# Side-chain changes in a nanobody designed against a Lactobacillus gasseri RelE/ParE family toxin

Target, a type II toxin-antitoxin system RelE/ParE family toxin: MSYLKKNCKKIIDRLDEFSAASNLSEIPSDPPPRCHPLTGNLNNKFAVDVSGNYRMIFEGYDKNDKLSIKKSEIVTIQIVAIDDYH

Starting nanobody (VHH): EVQLVESGGGLVQPGGSLRLSCAASGRTFNVLSMGWYRQAPGKGRELVAGILIVRGSAGYADSVKGRFTISRDNAKNTLYLQMNSLRPEDTAVYYCAFSTRLQLGFRGLRGDYWGQGTLVTVSS

The predicted pose of the binder on its target:
């Protein structure tokens, strides 16, 4: 299912915020967007809020295209999922 | 998977115009940028024009600025390249590319999915 089509404006707002930042540390951890690392089986990923019920889950990469969990190193992202809160 | 199908290529005289289309189908939810590349005989692929989904901002190679316009129709999941004032050096196979990565700080396109290409020939 293409969640981008259904939640397009808020998803685009978050992506616009990413595009304007020099690295992930410039994206606020406070709501909104509440950018935060995930734990458990998603411990190498991050999330931001995109609605009251949905979040965007993504991976971050450094300038050498290597996976990173340090926000200040992250200059590229790849969306992994858009899912609901439970 | 994303499938990309280009159309609109053909033979045109110098100074003429063509409009290329790229129809996308499949799982496009992760696509963050789109673009057109071209490859002339004996040369590598070069970025011609790119567009970012988040702002609709477009970038162009210097050789096509003012002559080519990239645009998209989100409802039809289609990318366009309007090519005006065509020159013999624009002769190439043109490829549509979609990318699932977003570069912070507005970087160029990184193609993850590619079409088969459409030939544009500019010759008198």
């Amino acid at each position: 299912m293409s969640y981008l089509k259904k939640n397009c404006k808020k998803i685009i707002d978050r992506l616009d915020e990413f595009s304007a930042a020099s690295n992930l540390s410039e994206i606020p951890s406070d709501p909104p967007p509440r950018c935060h690392p995930l734990t458990g089986n998603l411990n190498n990923k991050f999330a931001v809020d995109v609605s009251g019920n949905y979040r965007m889950i993504f991976e971050g990469y450094d300038k050498n295209d290597k996976l990173s969990i340090k926000k200040s190193e992250i200059v590229t992202i790849q969306i992994v999922a858009i899912d609901d809160y439970h | 998977e994303v499938q990309l199908v280009e159309s609109g290529g053909g033979l045109v005289q110098p100074g003429g115009s063509l409009r290329l289309s790229c129809a996308a189908s499949g799982r496009t939810f992760n696509v963050l940028s789109m673009g057109w590349y071209r490859q002339a005989p004996g040369k590598g692929r070069e970025l011609v024009a790119g567009i970012l989904i988040v702002r609709g901002s477009a970038g162009y190679a210097d050789s096509v600025k003012g002559r080519f316009t990239i645009s998209r129709d989100n409802a039809k999941n289609t990318l366009y390249l309007q090519m005006n004032s065509l020159r013999p050096e624009d002769t190439a196979v043109y490829y549509c590319a979609f990318s699932t990565r977003l570069q912070l700080g507005f970087r160029g396109l990184r193609g993850d999915y590619w079409g088969q290409g459409t030939l544009v020939t500019v010759s008198s």

Residues are numbered sequentially along each chain, without an antibody numbering scheme. All structures and outcomes described here were computed, and none was measured experimentally.

The site comprised a helical stretch of the target around Leu15 to Ser19, the following loop, and a strand running from Val75 to Ile79. The binder's CDR3 lay between helix and strand, with Leu102 and Leu104 hydrogen-bonded through their backbones to the target's Ile77 and Val75. CDR2 met the target's Leu15 and Asp16, and CDR1 met its Ile79. Each mutant was made from, and compared with, the best design up to that point, called the parent sequence.

Mutant 1. Serine was put in place of the binder's Asn30, a CDR1 residue that rested against the target's Ile79 and hydrogen-bonded to its backbone. The predicted outcome for engagement of the target was no change, and the parent sequence was kept. The shorter serine made no lasting contact, which suggested that the original hydrogen bond contributed little.

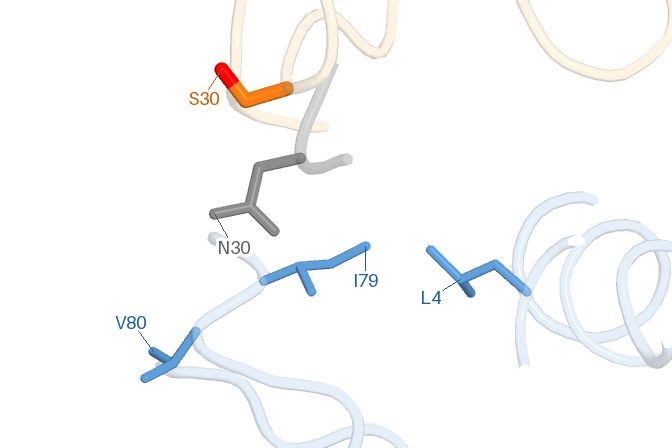
Serine in place of Asn30 near the target's Leu4, Ile79 and Val80, with the old side chain gray, the new one orange and target residues blue. Here and below, any dashes link polar atoms that lie close in one sampled model; the discussion ignores those that don't recur across predictions.

Mutant 2. In CDR3, isoleucine went in place of Leu102, which packed against the target's Leu15, Phe18 and Ile77, and serine in place of Gln103, which hydrogen-bonded to its Thr76. Given these changes, the binder was expected to bind better, and the mutant became the parent sequence. Ile102 kept the Leu15 and Ile77 contacts, Ser103 only grazed the target, and the binder's Thr100 gained a backbone hydrogen bond to the target's Gln78. Isoleucine favors an extended backbone and may have suited the strand pairing, although neither change was isolated.

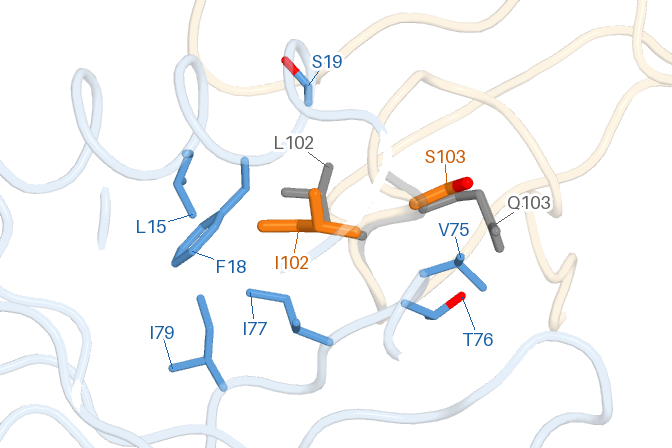
Isoleucine in place of Leu102 and serine in place of Gln103, with the target's Leu15, Phe18, Thr76 and Ile77.

Mutant 3. Tyrosine was put in place of Arg101 and Arg110, both salt-bridged to the target's Asp65, and methionine in place of Ile102 and Leu104, both lodged between its helix and strand. In the model this CDR3 variant behaved as a binder equivalent to the parent sequence, and it was not retained. Tyr101 still lay against the target's Tyr61, Thr76 and Gln78, Tyr110 hydrogen-bonded to Asp65, and both methionines preserved the backbone pairing. The salt bridges appeared replaceable, and flexible nonpolar side chains seemed to fit the groove.

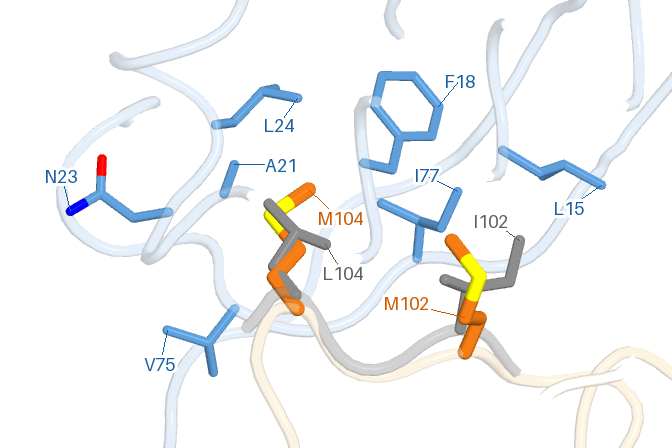
Methionine in place of Ile102 and Leu104, among the target's Leu15, Phe18, Leu24, Val75 and Ile77.

Mutant 4. Aspartate went in place of Ser103, which brushed the target's Ser19, Val75 and Thr76, and arginine in place of Gly105, whose backbone hydrogen-bonded to the target's Ser19 and Ala21. The predicted outcome was a large loss, and both changes were discarded. The binder could not be placed reliably, so no new contacts could be assigned. Arginine may have crowded a close backbone approach that glycine allowed, or the aspartate's charge may have been unfavorable.

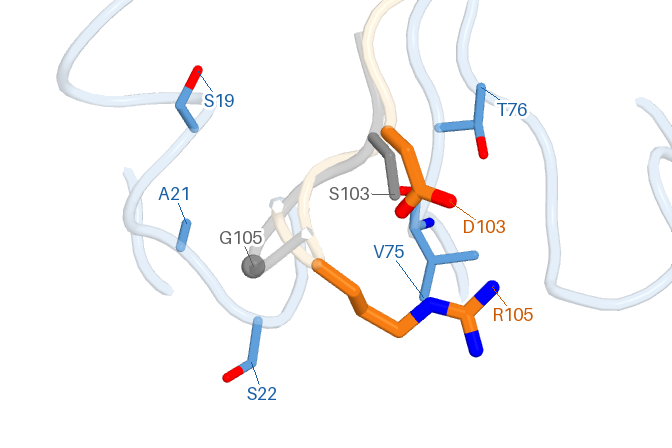
Aspartate in place of Ser103 and arginine in place of Gly105, near the target's Ser19, Ala21, Val75 and Thr76.

Mutant 5. Isoleucine was put in place of the lightly engaged Ser103, and methionine in place of Leu104, which filled a pocket lined by target residues including Phe18, Ala21, Leu24, Val75 and Ile77. So altered, the binder was expected to bind no differently, and the parent sequence stood. Ile103 remained marginal to the interface, while Met104 occupied much the same pocket and reached the target's Ile74. Methionine again seemed an adequate substitute for leucine.

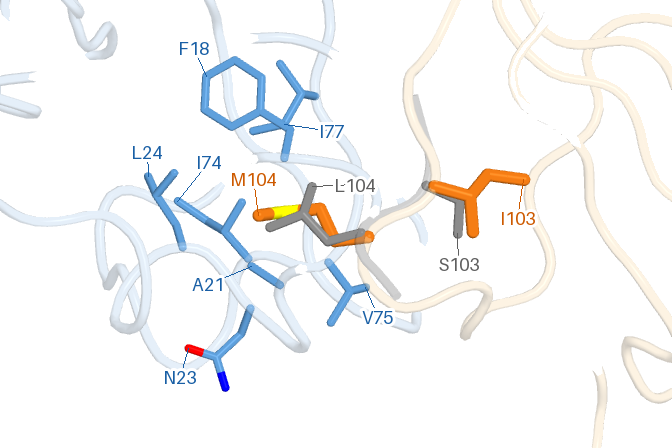
Isoleucine in place of Ser103 and methionine in place of Leu104, with the target's Phe18, Leu24, Ile74, Val75 and Ile77.

Mutant 6. Alanine went in place of both Ser57 in CDR2, which hydrogen-bonded to the target's Asp16, and Arg110 in CDR3, which formed a salt bridge with its Asp65. The variant behaved in the model as an improved binder and became the parent sequence. Ala57 only skimmed the target's Asp16 and Ser19, and Ala110 made no stable contact. The contacts did not explain the gain, though the lost polar interactions may have done little to repay the cost of displacing water.

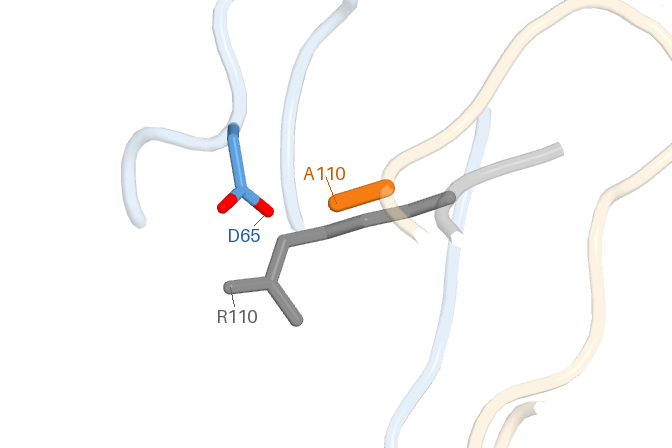
Alanine in place of Arg110, beside the target's Asp65.

Mutant 7. Serine was put in place of Phe29, a CDR1 residue with no persistent target contact. The computed outcome for engagement was no change, and the serine was not adopted. It made only glancing contact with the target's Met1, consistent with a position at the edge of the site.

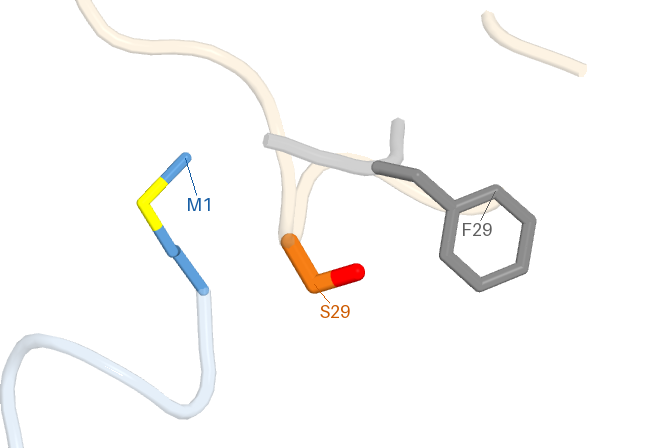
Serine in place of Phe29 near the target's Met1, with the old binder overlaid on the new pose.

Mutant 8. Isoleucine went in place of Leu52 in CDR2 and tyrosine in place of Phe106 in CDR3, both of which rested on the target's Ser19. Histidine also went in place of Ile102, and arginine in place of Leu104, the residues filling the groove. With these changes the binder was expected to bind far worse, and none was kept. No dependable pose emerged. Burying polar or charged groups among the target's Leu15, Leu24 and Ile77 was the likeliest cause, but the changes were not separated.

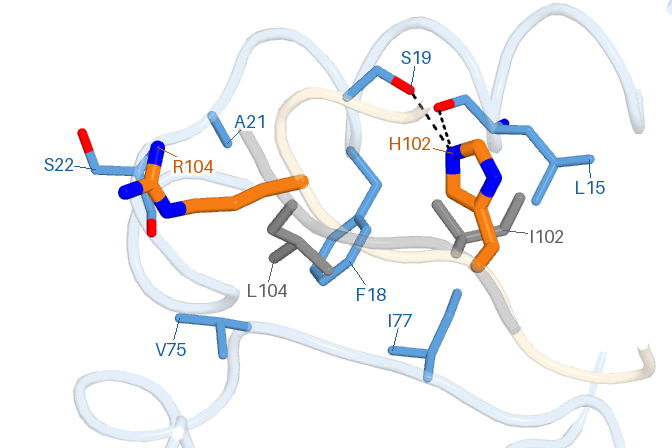
Histidine in place of Ile102 and arginine in place of Leu104, near the target's Leu15, Phe18, Val75 and Ile77.

Mutant 9. Lysine was put in place of Leu32 in CDR1, which packed against the target's Ile79, and leucine in place of Ile102, which lay against its Leu15 and Ile77. The modelled variant behaved as a severely compromised binder and was set aside. Lys32 held no contact, Leu102 exchanged Leu15 for Phe18, and the binder's Phe106 left the target's Ser19. Because the starting design had accommodated Leu102, a charge near the nonpolar Ile79 was the stronger suspect, though the leucine may have contributed.

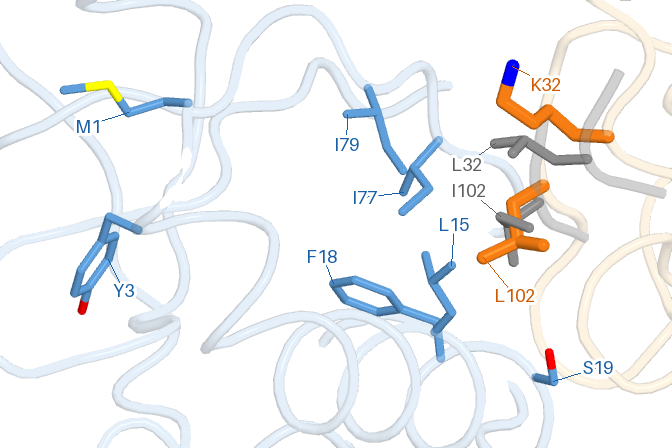
Lysine in place of Leu32 and leucine in place of Ile102, with the target's Leu15, Phe18, Ile77 and Ile79.

Mutant 10. Serine went in place of Val54, a CDR2 residue touching the target's Leu4 and Ile12. The predicted outcome was an improvement, and the mutant became the parent sequence. Ser54 kept only the Ile12 contact. The gain belonged to this change alone, but no new interaction accounted for it. A hydroxyl group may have suited a partly exposed position.

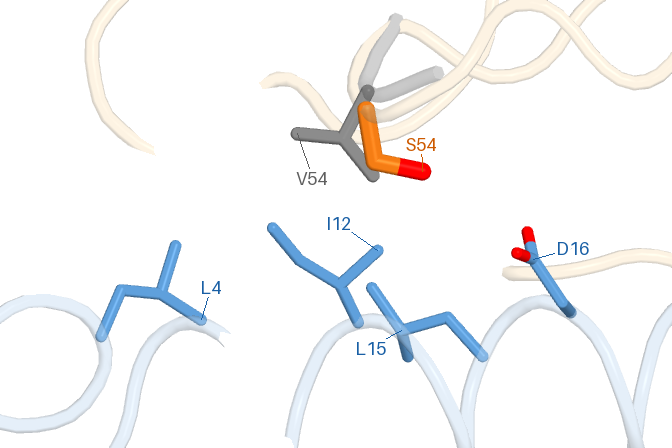
Serine in place of Val54, near the target's Leu4, Ile12, Leu15 and Asp16.

Mutant 11. Serine was put in place of Phe29 and glutamine in place of Ser33, CDR1 positions with little or no target contact. In CDR2, threonine went in place of Ser54, which touched the target's Ile12, and serine in place of Arg55, which touched Ile12 and formed salt bridges with Asp13 and Asp16. This binder was expected to bind better, and all four changes were carried forward. Thr54 stayed on Ile12, Ser55 hydrogen-bonded to Asp16, and the CDR1 pair made no steady contact. Short polar groups may have let CDR2 sit more easily against the helix. Ser29 had been neutral alone, but the other changes could not be ranked.

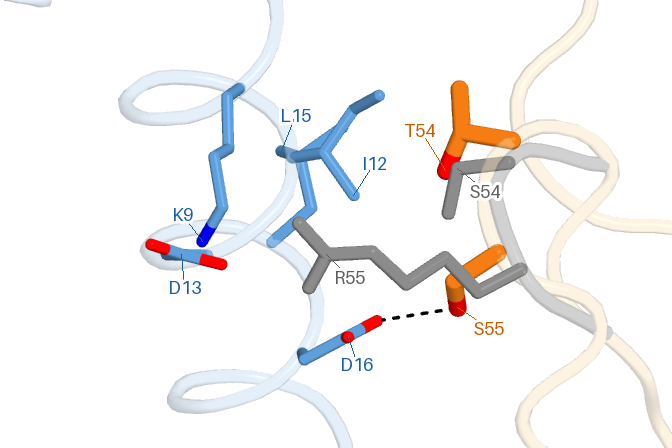
Threonine in place of Ser54 and serine in place of Arg55, with the target's Ile12, Asp13 and Asp16.

Mutant 12. Proline went in place of Leu104, which occupied the target's pocket and paired with the backbone of its Val75. The variant behaved in the model as a badly compromised binder, and the parent sequence was kept. No credible complex was obtained. Proline lacks an amide hydrogen and restricts the backbone, so it probably disrupted the pairing while leaving the pocket underfilled.

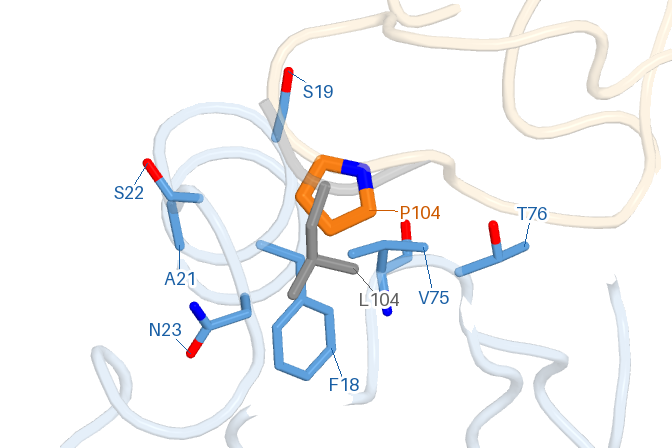
Proline in place of Leu104, near the target's Phe18, Ala21, Asn23 and Val75.

Mutant 13. Asparagine was put in place of Leu52, which lay against the target's Leu15, Asp16 and Ser19, and aspartate in place of Gly108 in CDR3, which grazed its Thr76. The computed outcome for engagement was an improvement, and the mutant became the parent sequence. Asn52 hydrogen-bonded to Asp16 and Ser19, whereas Asp108 made no lasting contact. The binder's Arg107 reached the target's Val75, and its Leu32 lost contact with Ile79. An amide matched to the polar face of the helix was a plausible explanation, although it was not tested alone.

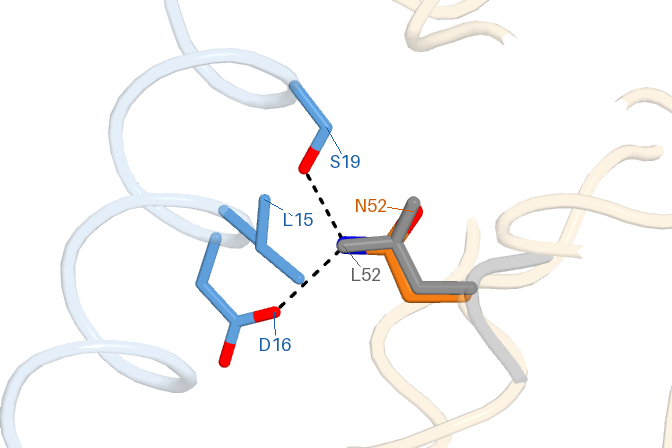
Asparagine in place of Leu52, with the target's Leu15, Asp16 and Ser19.

Mutant 14. Glutamine went in place of Arg27, which was not engaged, and aspartate in place of Asn52, the partner of the target's Asp16 and Ser19. Serine also went in place of Thr54 and aspartate in place of Ser103, both only lightly in contact. Given these changes, the binder was expected to bind far worse, and they were dropped. Asp52 kept the bond to Ser19 but lost the one to Asp16, probably because the carboxylates repelled each other. Asp103 hydrogen-bonded to the target's Thr76, yet it had also been present in mutant 4 and may have shared responsibility.

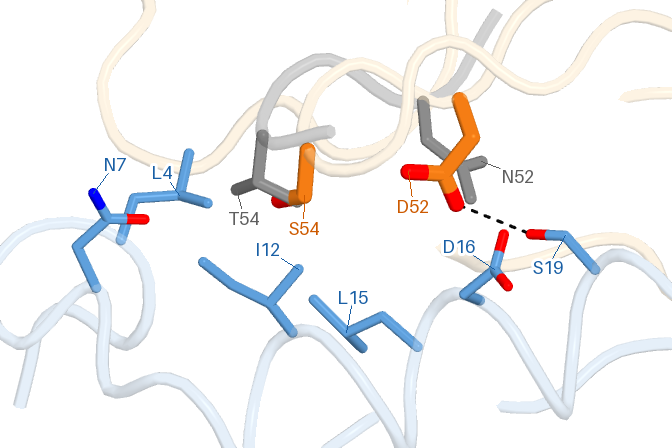
Aspartate in place of Asn52 and serine in place of Thr54, near the target's Ile12, Leu15, Asp16 and Ser19.

Mutant 15. Asparagine was put in place of the unengaged Ser29, and isoleucine in place of Leu104, the occupant of the target's pocket. The variant behaved in the model as a compromised binder and was not retained. Asn29 merely brushed the target's Lys6. Ile104 kept the backbone pairing but lost the target's Ser22, Leu24, Thr76 and Ile77. Branching close to the backbone probably kept it from filling the pocket as leucine and methionine had.

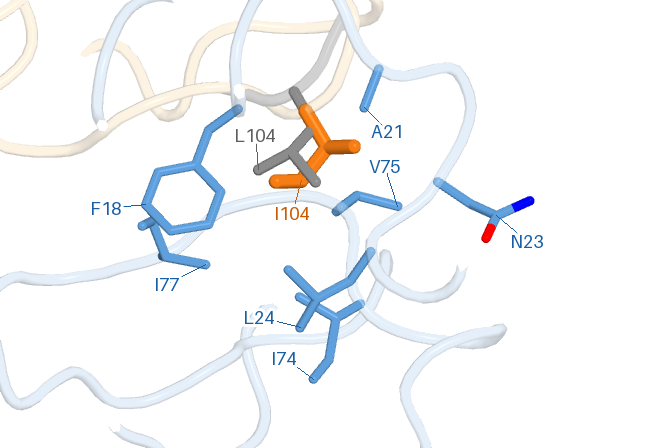
Isoleucine in place of Leu104, among the target's Phe18, Ala21, Leu24, Val75 and Ile77.

Mutant 16. In CDR1, arginine went in place of Ser29, which made no stable contact, and serine in place of Asn30, which grazed the target's Met1. The predicted outcome was no change, and the parent sequence remained. Arg29 found no partner and Ser30 still grazed Met1, again suggesting that these positions were peripheral.

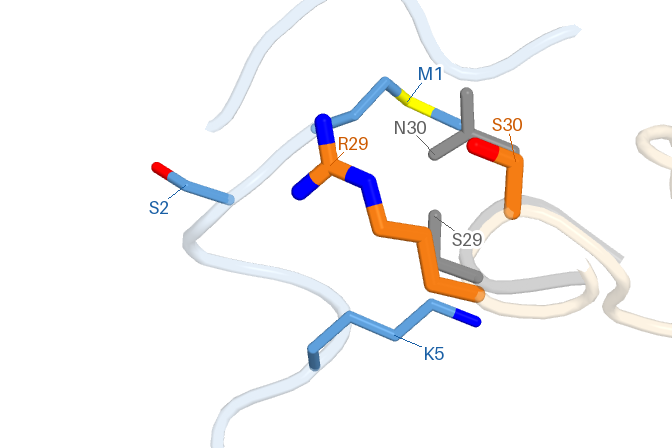
Arginine in place of Ser29 and serine in place of Asn30, near the target's Met1, Ser2 and Lys5.

The best design overall was mutant 13, which had a confidently modelled interface and was predicted to bind far better than the starting nanobody. It had accumulated Ser29, Gln33, Asn52, Thr54, Ser55, Ala57, Ile102, Ser103, Asp108 and Ala110.

Final sequence: EVQLVESGGGLVQPGGSLRLSCAASGRTSNVLQMGWYRQAPGKGRELVAGINITSGAAGYADSVKGRFTISRDNAKNTLYLQMNSLRPEDTAVYYCAFSTRISLGFRDLAGDYWGQGTLVTVSS

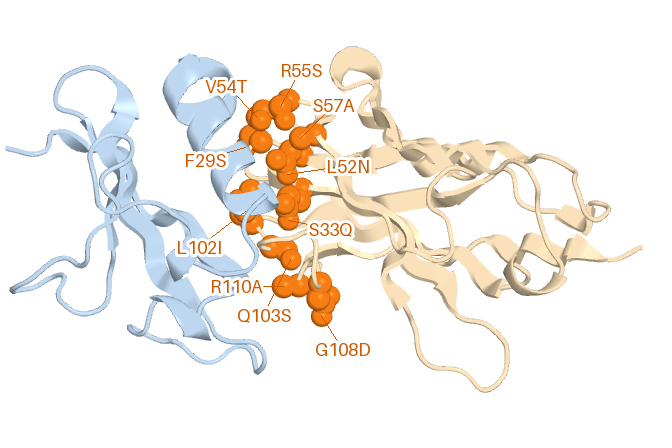
The final complex, with the target pale blue, the binder pale orange and side chains that differ from the start as orange spheres.

The predictions favored a CDR3 paired with the target's strand at Val75 and Ile77, with nonpolar side chains in the adjacent groove. Binder position 102 suited isoleucine against the target's Leu15, Phe18 and Ile77, and position 104 suited leucine reaching its Leu24, with methionine tolerated at both. The binder's Gly105 held the backbone close to the target's Ser19 and Ala21, supported by Phe106 on Ser19 and, along the strand, by Thr100, Arg101 and Arg107. Against the target's Ile12, Asp16 and Ser19, the predictions favored small, uncharged polar residues in CDR2, namely Asn52, Thr54 and Ser55. Salt bridges from binder positions 55 and 110 were dispensable, and positions 29 and 30 were permissive.

The clearest change to avoid was proline at binder position 104. Isoleucine or arginine there, histidine at 102, arginine at 105, aspartate at 52 or 103, and lysine at 32 also occurred only in mutants predicted to bind worse, although each was accompanied by other changes.